# Swapping residues in a minibinder against a SnoaL-like protein

The target is a bacterial SnoaL-like domain-containing protein.

Target sequence: MTLSRATMDRIMDEHFAFEMRDDVEGVLATLAEDVEHDIVGAPTGATEGREAARGFYEALFSDLADGRVTTIRRLYGDDFLIDESQWSGRAPGRPFGIAGGNRPLSFRLLHVVQFRPNGAIARENVWIDLAAIQQQLALG

Starting binder sequence: MDAIEFAREILENAVRQLEAGAIGADYVKSLKEVLDMLEEAQGLEGTPEWKEIMRKDEELYERLKRREAQ

A model of the two together, with the target as the first chain:
């Protein structure tokens, strides 16, 4: 039994919408209780469970503001999607450990998301263009 | 063909980030996992363009491993 592409799209769009509204509880509700959550390359490595994900999103929403995500393309398997997108907004905090200075910021990102049959997100890997972020924010 | 264009883009981006010193071997190893998932899901094995993509990913990984060994 597999989810339709339309169903995966709807769930992913809902997940992004909660993120764009800084709605931590909404975001967590799209995740499986034992979700594997990973910002690829981050020093913390992959984490497990909604509570670890809560910490990540609370920090993320304090570090970034006025975000908009625009999907460039999606690719699909039977139980996963890959969303390639562009995030843009401002960096009032310290996104990914880098002082933002409330400056404009825009970067390419990739979400690899695997779903349970009931639609809960079981694994979310987020890939960021860290070099672009460093360049934009380090150019003080 | 969307998958081939996508993979070329993410590999080009990975090379750029490697040259900037922003990524390590774990990043590229995880990228190969994504490419393997896509290969299976979309039946890309044997496609000439996809073979070149997988070769470039392996070269990038090997290049990064050499850098980290120094």
């Amino acid at each position: 039994m597999t989810l339709s592409r339309a169903t995966m799209d709807r769930i992913m769009d809902e997940h992004f919408a909660f993120e764009m509204r800084d709605d931590v509880e909404g975001v967590l509700a799209t995740l499986a209780e034992d979700v594997e959550h990973d910002i690829v390359g981050a020093p913390t490595g992959a984490t497990e469970g909604r509570e670890a994900a809560r910490g990540f999103y609370e920090a993320l929403f304090s570090d970034l503001a006025d975000g908009r995500v625009t999907t460039i393309r999606r690719l699909y398997g039977d139980d996963f999607l890959i969303d390639e997108s562009q995030w843009s907004g401002r960096a009032p905090g310290r996104p990914f450990g880098i002082a933002g200075g409330n400056r404009p910021l825009s970067f390419r990102l990739l979400h690899v998301v695997q779903f349970r049959p009931n639609g809960a997100i079981a694994r979310e890997n987020v890939w960021i263009d860290l070099a672009a972020i460093q360049q934009q924010l380090a150019l003080g | 063909m969307d998958a081939i264009e996508f993979a070329r883009e993410i590999l080009e981006n990975a090379v750029r980030q490697l040259e900037a010193g922003a990524i390590g071997a774990d990043y590229v190893k995880s990228l190969k996992e994504v490419l393997d998932m896509l290969e299976e899901a979309q039946g890309l094995e044997g496609t000439p363009e996809w073979k070149e993509i997988m070769r470039k990913d392996e070269e990038l990984y090997e290049r990064l491993k050499r850098r980290e060994a120094q």

All structures and binding outcomes here come from computed models of the complex, not from measurements.

## A22->L

Q: What happens when the binder's loop residue A22 becomes leucine?

A: The modelled interaction gets weaker. Alanine rests against target A131, and leucine also reaches target L130. The added hydrophobic contact brings no benefit, and the contacts alone do not explain the decline.

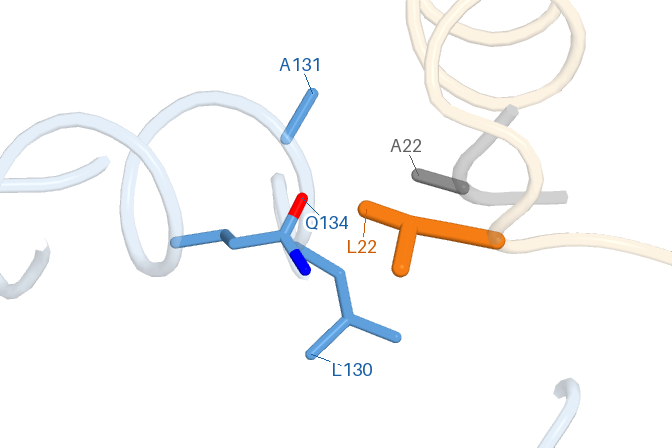
A22->L beside target L130, A131 and Q134, with the old side chain gray, the new one orange and target residues blue. Dashes in these pictures mark polar contacts in a single prediction; some don't hold up in repeat predictions, and the text doesn't count them.

## E5->D

Q: How does shortening E5 to aspartate in binder helix 1 affect the design?

A: Predicted affinity is lower. Glutamate lies along target R73 and forms a salt bridge with it, whereas aspartate only grazes it. The charge is unchanged, so the missing reach is the likely cause.

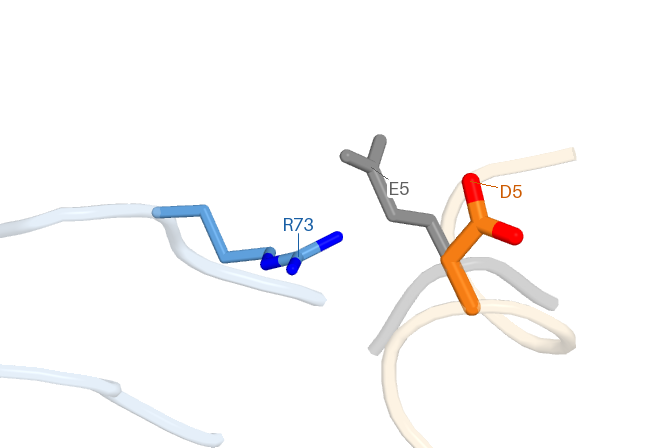
E5->D with target R73.

## A22->Q

Q: What does glutamine do in place of A22 in the binder's loop?

A: This variant is less likely to bind, by the model. Glutamine keeps alanine's contact with target A131, but binder Q17 stops nestling against that residue. The longer side chain may disturb its neighbour's fit.

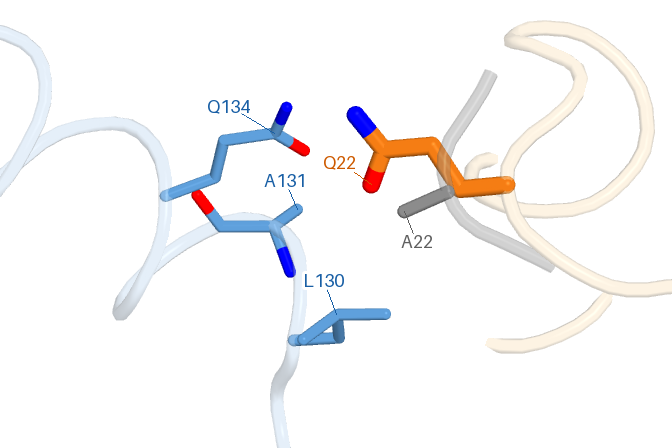
A22->Q near target L130, A131 and Q134.

## E5->K and Q17->D

Q: How does binder helix 1 fare with lysine at 5 and aspartate at 17?

A: The pair weakens the modelled interaction. K5 replaces the salt bridge to target R73 with a like charge. D17 puts a negative charge near target D129 and gives up glutamine's hydrogen bonds to the backbone of target L130 and A131. Either swap could be responsible.

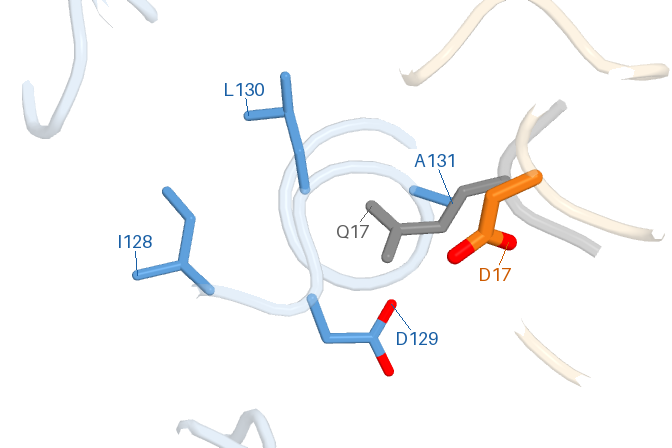
Q17->D with target I128, D129, L130 and A131.

## E9->L

Q: What follows from replacing E9 with leucine in binder helix 1?

A: Predicted affinity drops. Glutamate forms salt bridges with target R73 and R108, despite sitting near target E84. Leucine touches E84 without repulsion, and binder I10 gains contact with target L110 and W127, but the bridges vanish and binder Q17 loses its hydrogen bond to target L130. The losses appear to outweigh the new packing.

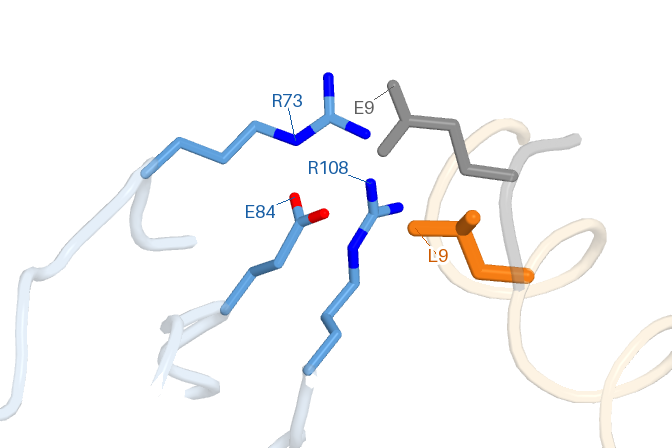
E9->L among target R73, E84 and R108.

## E33->S and A41->I

Q: In binder helix 2, what comes of serine at 33 and isoleucine at 41?

A: The model makes binding less likely. Position 33 trades a salt bridge to target R123 for a hydrogen bond. Alanine at 41 touches only target F80, while isoleucine adds target L75, Y76 and G77, and binder L38 loses touch with L75. The lost charge pair or crowding could each account for the result.

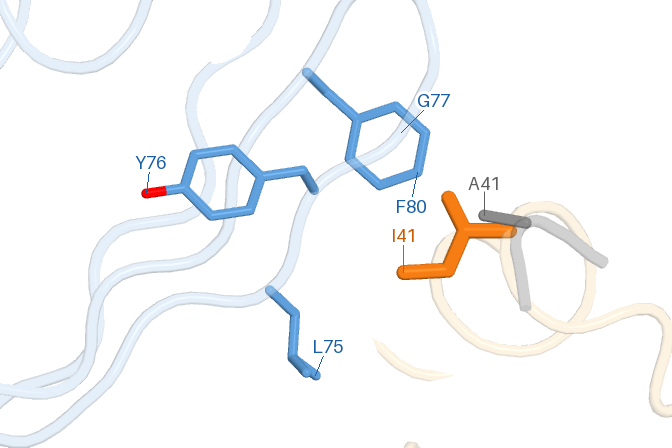
A41->I against target L75, Y76, G77 and F80.

## E5->K and M37->I

Q: What if the binder takes lysine at 5 in helix 1 and isoleucine at 37 in helix 2?

A: The modelled interaction gets much weaker. K5 again faces the positive target R73. Methionine at 37 spans target F80, V112 and Q114, but the shorter, branched isoleucine keeps only F80. Repulsion and lost packing plausibly add up, though their shares are unknown.

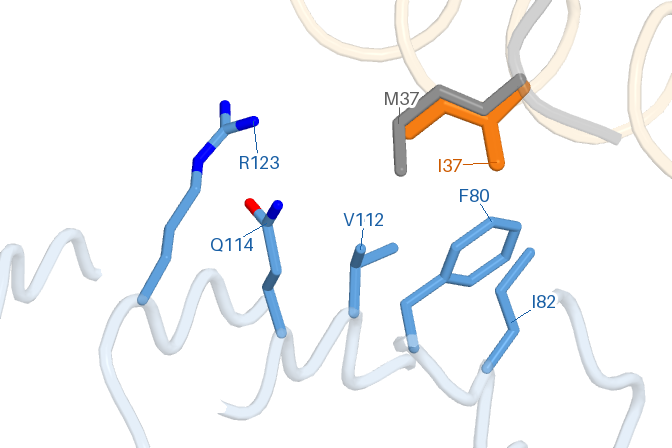
M37->I with target F80, I82, V112, Q114 and R123.

## F6->D and N13->D

Q: How do aspartates at 6 and 13 in binder helix 1 perform?

A: They lower predicted affinity. D6 forms a salt bridge with target R73, and D13 forms one with target R108, where asparagine only brushed target D129. However, phenylalanine's contacts with target I82, E84 and L110 disappear. New charge pairs seem a poor exchange for covering this largely hydrophobic patch.

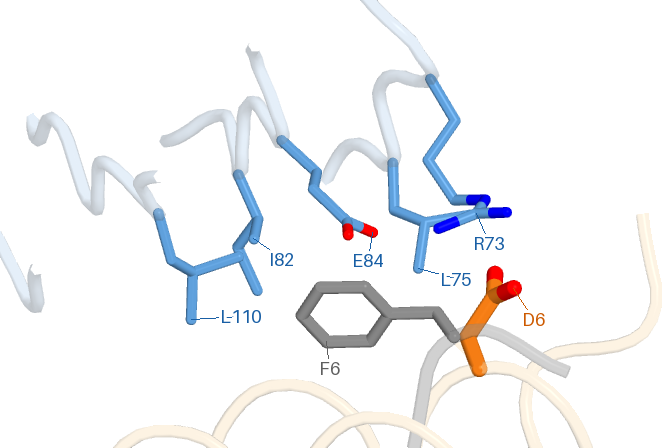
F6->D with target R73, L75, I82, E84 and L110.

## I10->W

Q: What happens when I10 in binder helix 1 becomes tryptophan?

A: The modelled interaction gets stronger, and this variant becomes the running best. Isoleucine has no lasting contact with the target. Tryptophan reaches target strand residues E84, R108, L109 and L110, and hydrogen-bonds to E84. Its broad ring and NH group likely suit this partly oily, partly polar surface, even though binder F6 lets go of E84 and binder L31 of target W127.

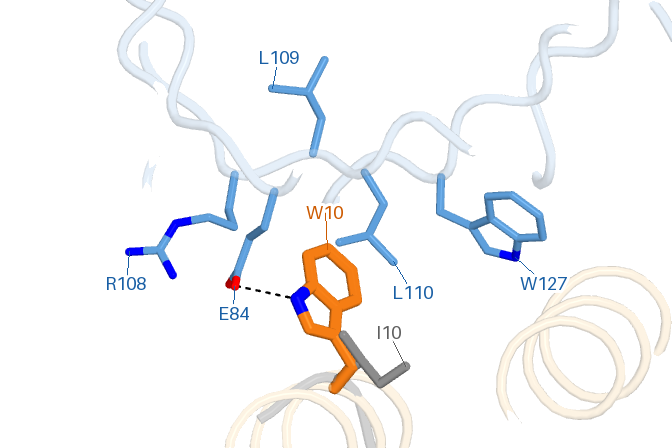
I10->W with target E84, R108, L109, L110 and W127.

## A3->R and E33->Q

Q: With W10 carried forward, how do arginine at 3 in binder helix 1 and glutamine at 33 in helix 2 fare?

A: Predicted affinity is far lower. Before and after, position 3 only skims target L75, and position 33 hardly meets target R123. Elsewhere, binder N13 loses a hydrogen bond to target D129, while binder D2 and Q42 gain polar links to target R73 and Y76, respectively. These shifts do not explain so large a fall.

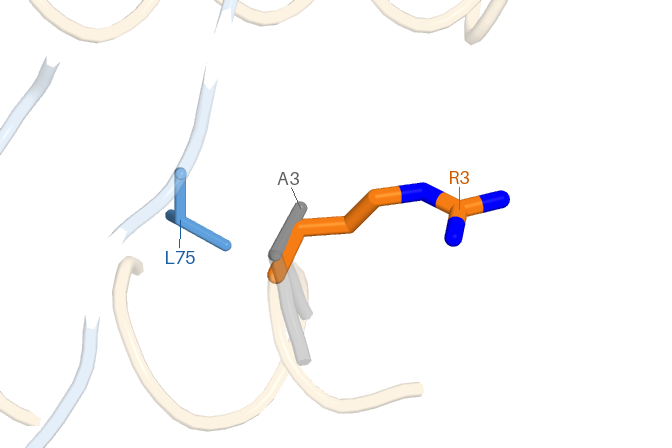
A3->R near target L75.

## Q17->P

Q: What does proline do in place of Q17 in binder helix 1?

A: Binding becomes far less likely, by the model. Glutamine sits against target D129 and A131 and hydrogen-bonds to the backbone of target L130 and A131. With proline, the binder cannot be placed reliably, so its new contacts are unknown. Proline lacks the side-chain amide for those bonds and may also distort the helix.

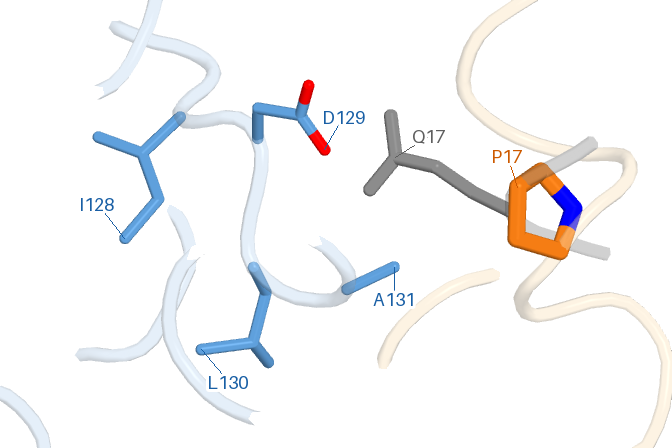
Q17->P with target I128, D129, L130 and A131.

## F6->M and S30->R

Q: What if the binder has methionine at 6 in helix 1 and arginine at 30 in helix 2?

A: Predicted affinity is higher, making this the running best. M6 keeps phenylalanine's contacts with target L75, I82 and L110 and adds target R73. R30 retains serine's contact with target W127, reaches target V40 and forms a salt bridge with target D38, although it nears the positive target R123. Binder W10 and L31 also settle against W127. Both methionine's flexibility and arginine's reach may help, but their effects cannot be separated.

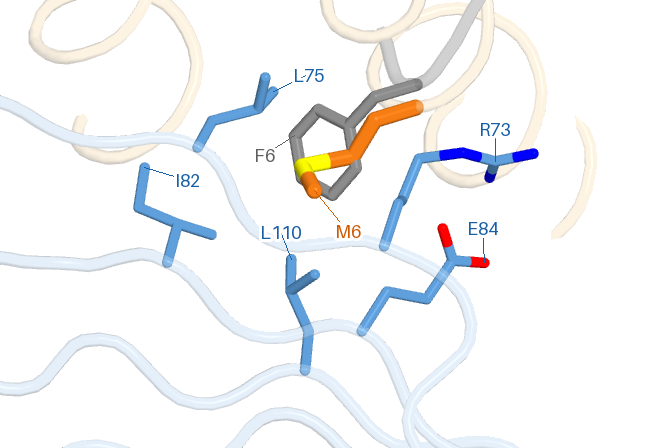
F6->M with target R73, L75, I82, E84 and L110.

## I4->V and A22->L

Q: On a binder now carrying M6, W10 and R30, what comes of valine at 4 in helix 1 and leucine at 22 in the loop?

A: The modelled interaction is essentially unchanged, and the running best stays. Neither residue at 4 makes a stable target contact. L22 adds target Q134 to alanine's contacts with target L130 and A131. Once again, more bulk in this loop comes with no predicted gain.

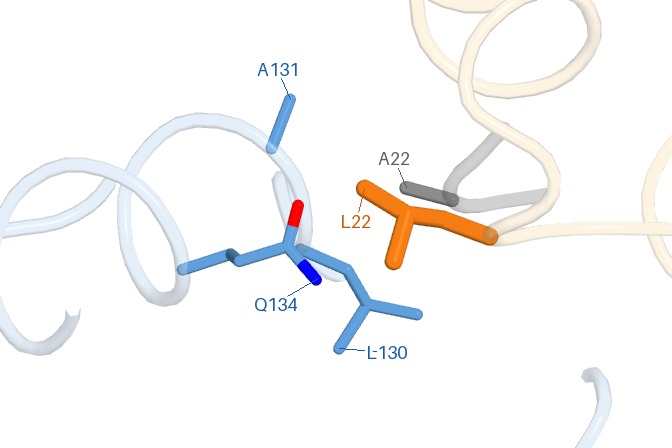
A22->L with target L130, A131 and Q134.

## M6->F and N13->E

Q: How does binder helix 1 fare with phenylalanine back at 6 and glutamate at 13?

A: Predicted affinity falls sharply. F6 keeps methionine's contacts and adds target E84. N13 has no settled partner, whereas E13 brings a negative charge close to target D129. The salt bridges from binder E5 to target R73 and from binder E9 to target R108 also break. Repulsion and lost bridges probably contribute, but neither swap can be singled out.

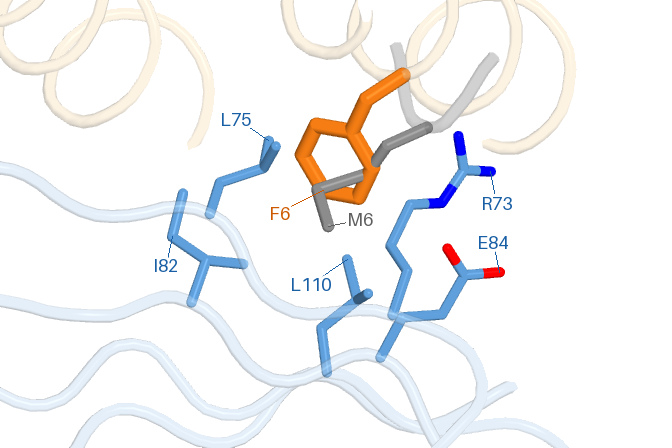
M6->F among target R73, L75, I82, E84 and L110.

## M6->F and L31->A

Q: What happens when phenylalanine at binder position 6 is paired with alanine at 31 in helix 2?

A: This variant is less likely to bind, by the model. Alanine still touches target W127, as leucine does, but F6 lacks methionine's contact with target R73. Binder E9 loses its salt bridge to target R108, and binder W10 its hydrogen bond to target E84. Either swap might shift how the helices sit.

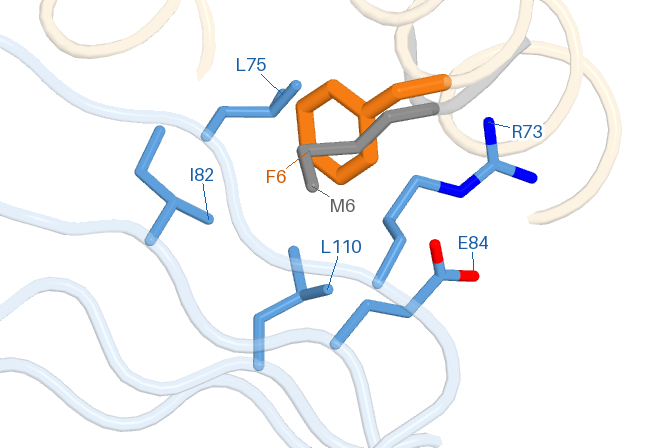
M6->F beside target R73, L75, I82, E84 and L110.

## M6->F and R30->Q

Q: What follows from phenylalanine at binder position 6 and glutamine at 30 in helix 2?

A: The modelled interaction weakens. Q30 stays against target V40 and W127 and hydrogen-bonds to target N125, but gives up the salt bridge to target D38. Position 6 loses target R73, and binder E33 loses its bridge to target R123. The missing charge pairs may matter, though the paired swaps leave the cause open.

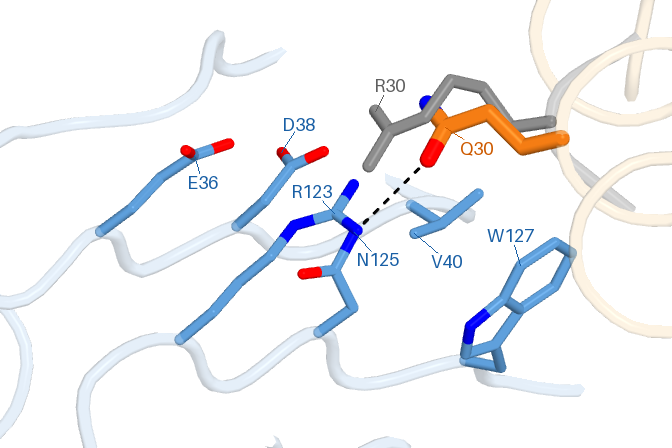
R30->Q with target E36, D38, V40, R123, N125 and W127.

## The final design

The overall best carries I10->W, F6->M and S30->R. Its predicted affinity is far higher than the starting binder's, and its interface is modelled with confidence.

Final binder sequence: MDAIEMAREWLENAVRQLEAGAIGADYVKRLKEVLDMLEEAQGLEGTPEWKEIMRKDEELYERLKRREAQ

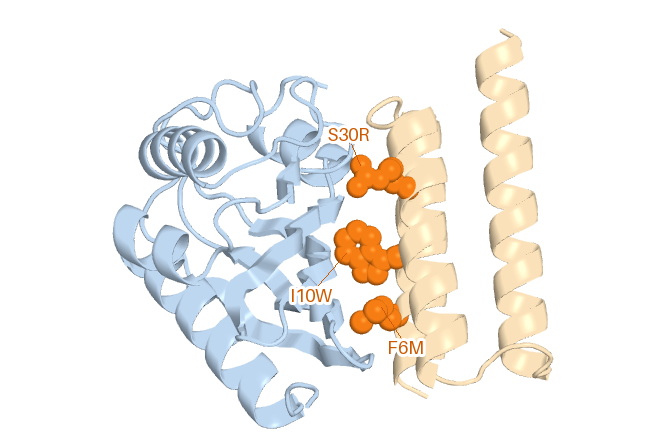
The whole final complex, with the target pale blue, the binder pale orange and side chains that differ from the start as orange spheres.

## What this target wants from a binder

The predictions favor large hydrophobic side chains over the target's strands. Tryptophan at binder position 10 has the clearest support, joining ring packing with a hydrogen bond to target E84. Binder M6 covers target L75, I82 and L110, while binder R30 reaches target D38 and W127, though these swaps are supported only as a pair. Along binder helix 2, Y27, L31 and V34 gather around target W127, and binder M37 and L38 extend the cover to target F80, V112 and L75.

Around that core, the predictions favor long, complementary polar side chains: binder E5 and E9 for the target's R73 and R108 patch, binder E33 for target R123, and binder Q17 for the backbone of target L130 and A131. Alanine is enough at binder position 22.

The models argue against shortening binder E5, making position 9 hydrophobic or putting proline at 17. Paired swaps also suggest avoiding aspartate at 6 and like charges beside target R73 or D129. Extra contacts alone are no guarantee of higher predicted affinity.